Engineer: The target is large ribosomal subunit protein uL16 from Koribacter versatilis: MLMPKKVKYRKQQRGRMRGKAWRGSELSFGDFGLKVLEPGWISDRQIEASRVAMTRFIKRGGKIWIRLFPDKPVTKKPAETRMGKGKGAPDHWVAVVRPGKILFEMEGVSVTDAAEAMRLAAHKLPLRTKFVARETSAH

The starting binder is a nanobody: QLQLVESGGGLVQAGGSMRLSCAASGTITNYLMGWHRQAPGKQRELVAKIEGGTTAYDDSVKGRFTISRDNTKNTVYLQMNSLKVEDTAVYYCAAFTGTYYSKDYWGQGTQVTVSS

Predicted starting complex, target first:
């Protein structure tokens, strides 16, 4: 038994972000955000790594919201190692995301600092992302 | 699971006033509450937010709109004064938990139409 695939074929990644269908996924709290561009799973460990990266960069300078809720349990017991018919305990939790989901929001920092903090957070994630800003803050 | 129901929308003349209400199905004390709006063909935008005793407003409504909450009634209000035609939109109430692993809740919306 294998984990569900979380990554589609790489040859199709750029086609997922065609057009303006994504503009309805807007910031709710902050001036800046990180938006996912493809569907997949993001683990609780990856969310925490992203949070730490952003927090270390901005220190006391702002406020961060994590818009993900990892409510899906995932087990790691392969079928060949089970001693019976039941599932093992959850190994970790994942958030299921679809293209356009805002992952994180931020306020209280400059656009330059927010973009860098979000870039550092994006490096911890297994999916392509885009930095976004509220229109008034982007000017 | 928190449910939000907006009310109080309708037709109003430019320069007029209107109060929107958002009734929540449970305790809202620890939520970040907000009002958003979406005009036809436009993206949804934050209008006002309240967290604890702190409020903030979009520049386009500052001085004209006031957000408030009554935690004993689990209700959030948006008082809209000096309404303009460009305030015409569907207004949505939203609630967000905590700073970690936020879960957001949205109402169905209430239409506000400002006529000249």
């Amino acid at each position: 038994m294998l984990m569900p695939k979380k990554v589609k074929y790489r040859k199709q990644q750029r086609g997922r972000m065609r057009g303006k269908a994504w503009r309805g996924s807007e910031l709710s709290f902050g001036d800046f955000g990180l938006k996912v561009l493809e569907p997949g799973w993001i683990s609780d460990r990856q969310i925490e790594a992203s949070r730490v990266a952003m927090t270390r960069f901005i220190k006391r300078g702002g406020k961060i919201w994590i818009r993900l809720f990892p409510d899906k349990p995932v087990t790691k017991k392969p079928a060949e190692t089970r001693m019976g018919k039941g599932k093992g305990a959850p190994d970790h939790w994942v958030a299921v995301v679809r293209p356009g989901k805002i992952l994180f929001e931020m306020e209280g920092v400059s656009v330059t600092d927010a973009a860098e903090a979000m870039r550092l957070a994006a490096h911890k994630l297994p999916l392509r992302t885009k930095f976004v800003a509220r229109e008034t803050s982007a000017h | 699971q928190l449910q939000l129901v907006e009310s109080g929308g309708g037709l109003v003349q430019a320069g007029g006033s209107m109060r929107l209400s958002c009734a929540a199905s449970g305790t809202i004390t620890n939520y970040l509450m907000g009002w958003h709006r979406q005009a036809p063909g436009k993206q949804r935008e934050l209008v006002a937010k309240i967290e604890g005793g702190t409020t903030a407003y979009d520049d386009s409504v500052k001085g004209r709109f006031t957000i408030s909450r009554d935690n004993t009634k689990n209700t959030v209000y948006l008082q809209m004064n000096s309404l303009k035609v460009e305030d015409t939109a569907v207004y949505y109430c939203a609630a967000f938990t905590g700073t970690y692993y936020s879960k957001d809740y949205w109402g169905q919306g209430t239409q506000v139409t400002v006529s000249s």

How does it sit on the target?

Analyst: It has no reliably predicted placement. All structures and binding outcomes here are computed, not measured. Numbering runs sequentially along each chain, without an antibody scheme.

Engineer: We compare each trial with the parent sequence, the best design so far. Is L32Q, in the binder's CDR1, favorable?

Analyst: Leu32 has no assignable contacts, and the prediction is unfavorable. Glutamine makes a hydrophobic position polar, but the variant's pose is too uncertain to explain the loss.

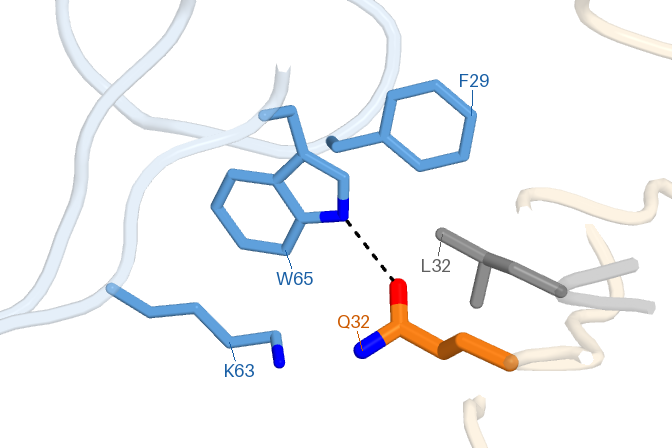
L32Q, with the old side chain gray, the new one orange, and target Phe29, Lys63 and Trp65 blue. In every panel, a dashed line is a polar contact in that particular model; some don't hold up in repeat predictions, and the text doesn't count them.

Engineer: What's the verdict on K49A+Y101T, in CDR2 and CDR3?

Analyst: Neither original residue has clear partners. Predicted binding is weaker, and the pose stays unresolved. A charge and an aromatic ring disappear together, so their effects can't be separated.

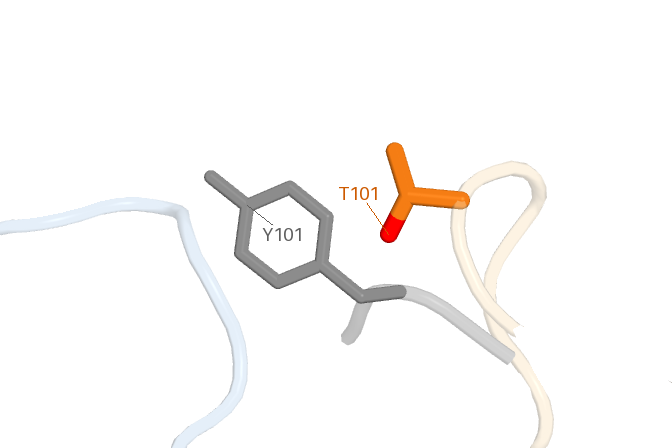
Y101T, with the old binder laid onto the new pose and no target residue close enough to draw.

Engineer: With K49Y, does the binder hold on any differently?

Analyst: Lys49's partners are unknown, but the binder is predicted to lose some hold. No dependable pose shows why a ring serves worse than the flexible, positive lysine.

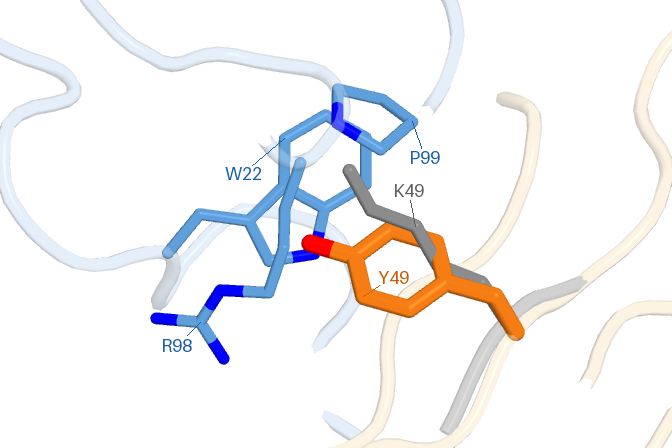
K49Y with target Trp22, Arg98 and Pro99, the old binder laid onto the new pose.

Engineer: How would you classify Y100E, in CDR3?

Analyst: Tyr100's contacts are uncertain, and the substitution is about neutral for predicted affinity. Glutamate leaves the placement unsettled, and tyrosine stays.

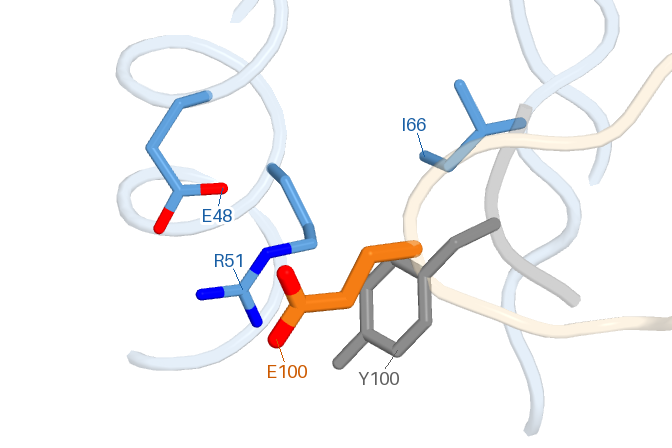
Y100E with target Glu48, Arg51 and Ile66.

Engineer: Would K49W mature affinity?

Analyst: Lys49 still can't be placed, and tryptophan erodes predicted affinity. Its contacts are unclear too, though both aromatic replacements may suffer from losing the positive charge.

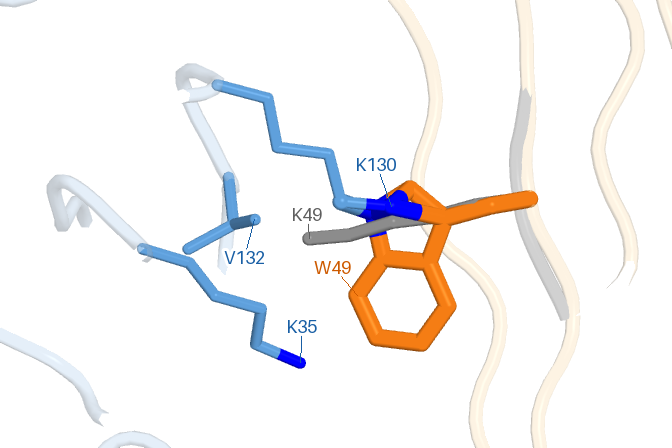
K49W with target Lys35, Lys130 and Val132, the old binder laid onto the new pose.

Engineer: Is Y100E+D104N, both in CDR3, a favorable change?

Analyst: Neither position has trustworthy contacts, and the pair is predicted to be unfavorable. The pose remains doubtful. Since Y100E alone is about neutral, removing Asp104's charge may be costly, at least in this combination.

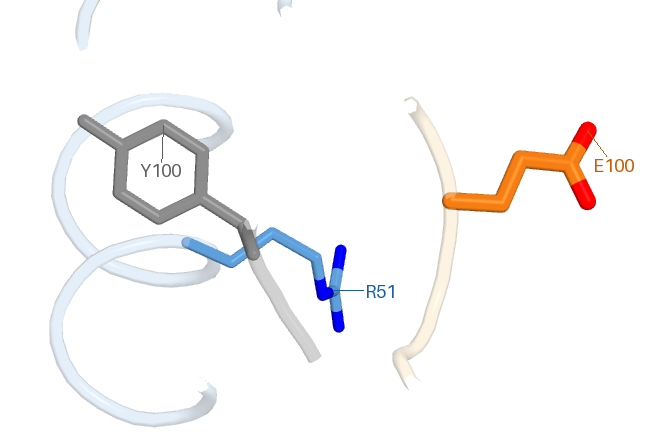
Y100E with target Arg51, the old binder laid onto the new pose.

Engineer: What's the verdict on D104Q?

Analyst: Asp104 has no established partner, and predicted binding weakens. Glutamine can't be placed either, but this is another neutral amide replacing the acid, which suggests the charge matters.

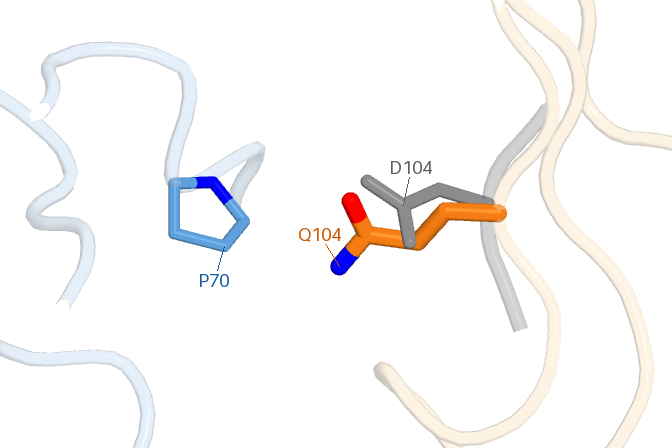
D104Q with target Pro70, the old binder laid onto the new pose.

Engineer: Does G98Q, in CDR3, change the hold?

Analyst: Gly98's surroundings are unresolved. The variant is predicted to hold on far better and becomes the parent sequence. It has a defined pose, yet Gln98 only grazes target Lys63, too little to explain the gain. Replacing flexible glycine may steady the loop in a shape that fits.

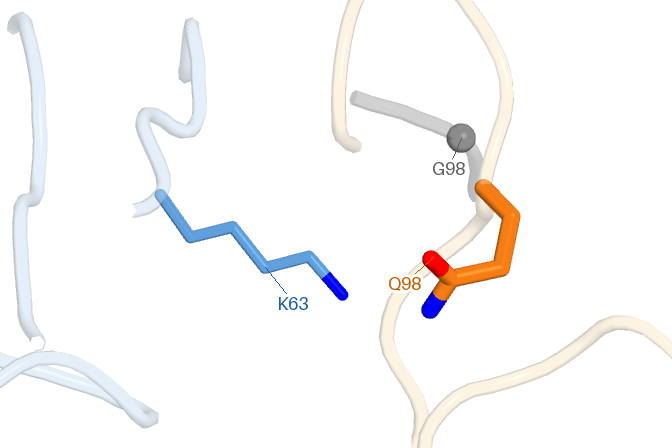
G98Q with target Lys63.

Engineer: Classify F96L+Y100D, both in CDR3.

Analyst: Binder Phe96 rests against target Ser28, Phe29, Trp65 and Arg67. Binder Tyr100 hydrogen-bonds to target Glu48 and Arg51 and lies against Arg51 and Ile66. The pair is predicted to be strongly affinity-reducing, and the pose becomes uncertain. Lost aromatic surface or an acid near target Glu48 could be responsible.

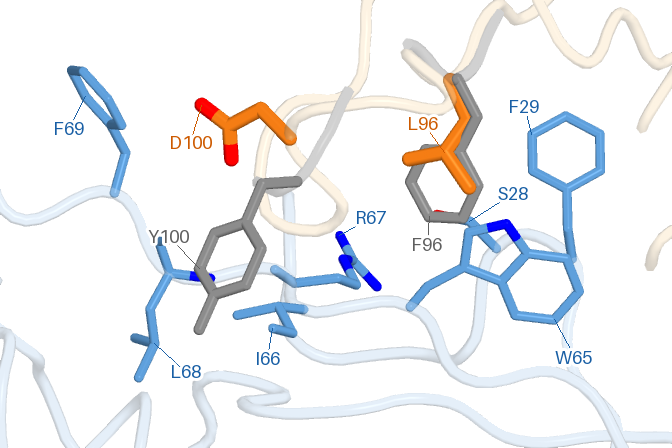
F96L+Y100D laid onto the earlier pose, with target residues including Phe29, Trp65, Ile66 and Arg67.

Engineer: Would S102I, in CDR3, count as affinity-maturing?

Analyst: Binder Ser102 touches target Trp65 and makes a backbone-to-backbone hydrogen bond with target Ile66. Isoleucine sharply erodes predicted affinity, leaving no reliable pose. Its branched bulk may hold the two backbones apart.

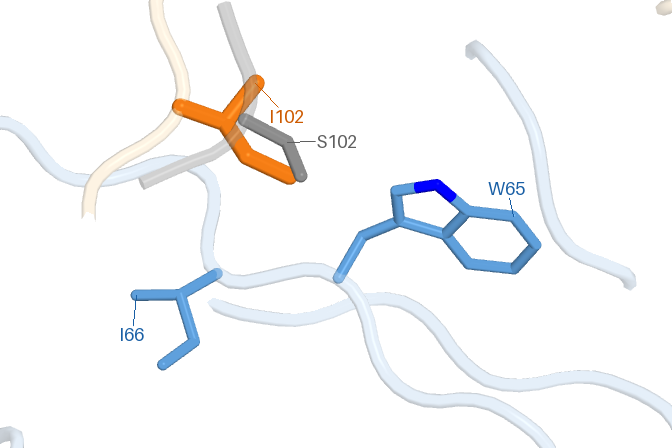
S102I with target Trp65 and Ile66.

Engineer: Is E51Y, in CDR2, favorable?

Analyst: Binder Glu51 forms a salt bridge with target Lys63. The prediction is very unfavorable, with no settled placement. Tyrosine cannot supply the negative charge, which probably accounts for the loss.

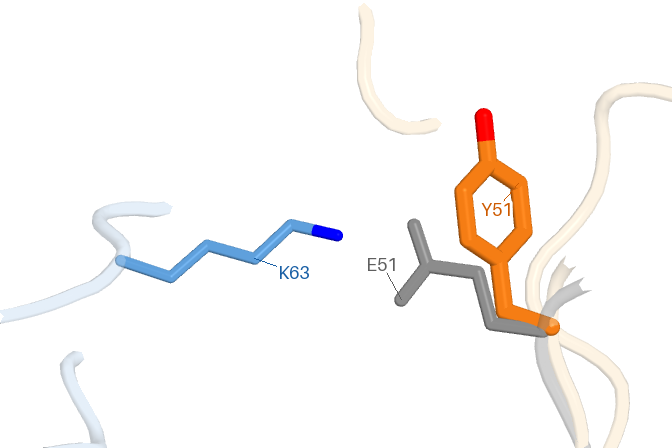
E51Y laid onto the earlier pose, with target Lys63.

Engineer: What's the binding verdict on Y101R?

Analyst: Binder Tyr101, in CDR3, nestles against target Ile47, Ile66, Leu68, Phe69 and Pro70. Predicted binding is far weaker, and arginine's contacts can't be assigned. That hydrophobic patch likely suits a ring much better than a charge that is costly to bury.

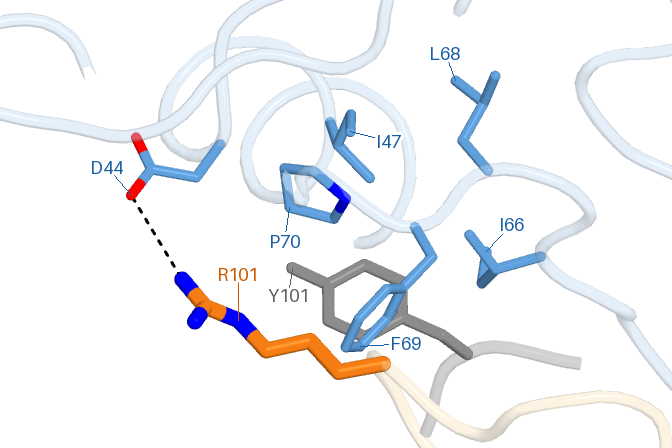
Y101R with target Asp44, Ile47, Ile66, Leu68, Phe69 and Pro70.

Engineer: If we swap in L32W+S102E, does the hold change?

Analyst: Binder Leu32 meets target Phe29 and Trp65, while binder Ser102 sits against that same tryptophan and bonds to Ile66's backbone. The modelled hold drops greatly, and the pose is no longer clear. Either larger side chain could crowd target Trp65, but neither substitution appears alone.

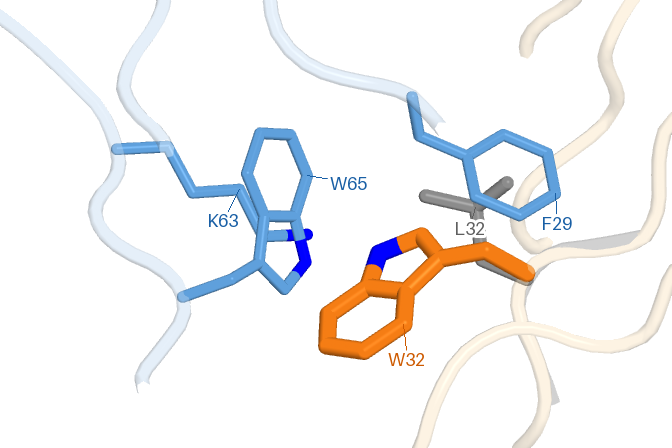
L32W laid onto the earlier pose, with target Phe29, Lys63 and Trp65.

Engineer: How do you classify A94M, at the base of CDR3?

Analyst: Binder Ala94 lies against target Phe29. Methionine is predicted to be strongly affinity-reducing and gives no dependable pose. The space beside that ring probably fits little more than a methyl group.

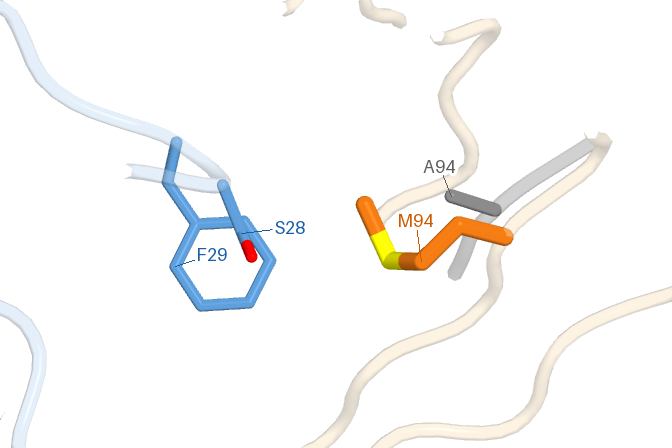
A94M with target Ser28 and Phe29.

Engineer: Would A56R, in CDR2, mature affinity?

Analyst: Ala56 makes no consistent target contact. Arginine improves predicted affinity and joins G98Q in the parent sequence. It forms salt bridges with target Asp31 and Glu107, so the gain likely comes from a long, positive side chain reaching acids that alanine cannot.

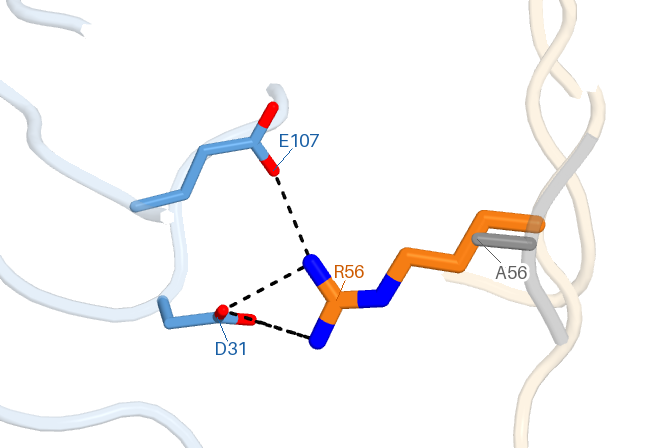
A56R with target Asp31 and Glu107.

Engineer: Is A95V+F96M, in CDR3, a favorable change?

Analyst: Binder Ala95 just brushes target Phe29, and binder Phe96 now contacts target Ser28, Phe29, Trp65, Arg67 and Glu105. The pair is predicted to be favorable, and both enter the parent sequence. Val95 still only brushes Phe29, while Met96 rests on Phe29 and Trp65. These contacts don't explain the gain. Flexible methionine may fit the rings better, or valine may brace the loop's base, but neither can take sole credit.

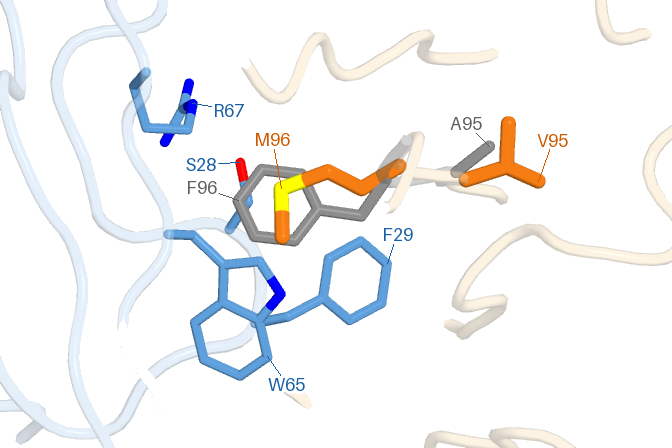
A95V+F96M with target Ser28, Phe29, Trp65 and Arg67, the old binder laid onto the new pose.

Engineer: What's the verdict on D58N, in CDR2?

Analyst: Asp58 has no regular target partner, and predicted binding shows no real change. Asparagine finds none either, so the charge here probably matters little. The parent sequence keeps aspartate.

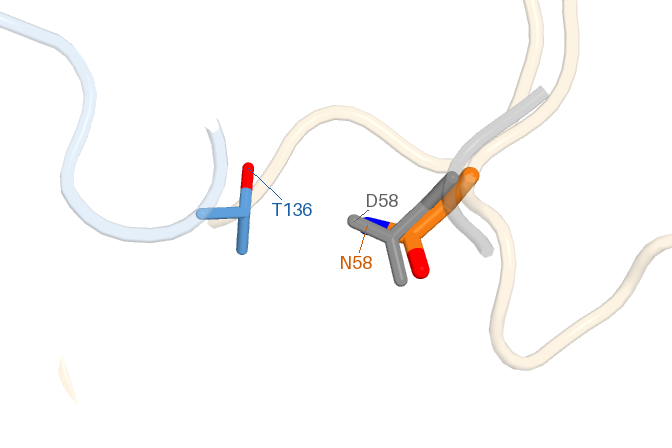
D58N with target Thr136.

Engineer: Which design ranks highest overall?

Analyst: The one carrying A56R+A95V+F96M+G98Q. It ranks far above the start, with moderate confidence in its predicted interface. Its sequence is: QLQLVESGGGLVQAGGSMRLSCAASGTITNYLMGWHRQAPGKQRELVAKIEGGTTRYDDSVKGRFTISRDNTKNTVYLQMNSLKVEDTAVYYCAVMTQTYYSKDYWGQGTQVTVSS

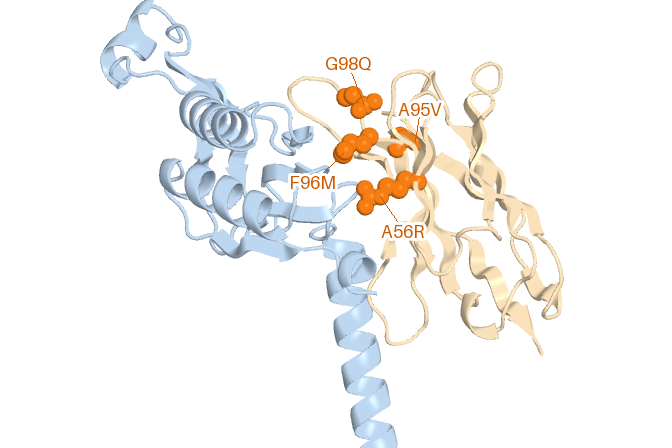
The final complex, with the target pale blue, the binder pale orange, and side chains that differ from the start as orange spheres.

Engineer: What does this target want from a binder?

Analyst: The predictions favor closely fitted hydrophobic side chains around target Phe29 and Trp65. Binder Leu32 and Met96 touch both rings, while Ala94 and framework Leu46 meet Phe29. Framework His36 and Trp106 lie against neighboring target Ser28.

In CDR3, they favor aromatic Tyr101 on the hydrophobic patch and small Ser102 where the backbones pair. Tyr100 adds hydrogen bonds to the target helix bearing Glu48 and Arg51, though its individual importance is less certain. Glutamine is strongly preferred to glycine at binder position 98, perhaps for loop shape.

Around that core, they favor complementary charges: binder Lys49 with target Glu107, binder Arg56 with target Asp31 and Glu107, binder Glu51 with target Lys63, and binder Asp104 with target Arg67. These pairings may explain the early losses at positions 49 and 104. The predictions argue against removing those charges, adding bulk at binder positions 94 or 102, or putting polar glutamine at 32 or charged arginine at 101.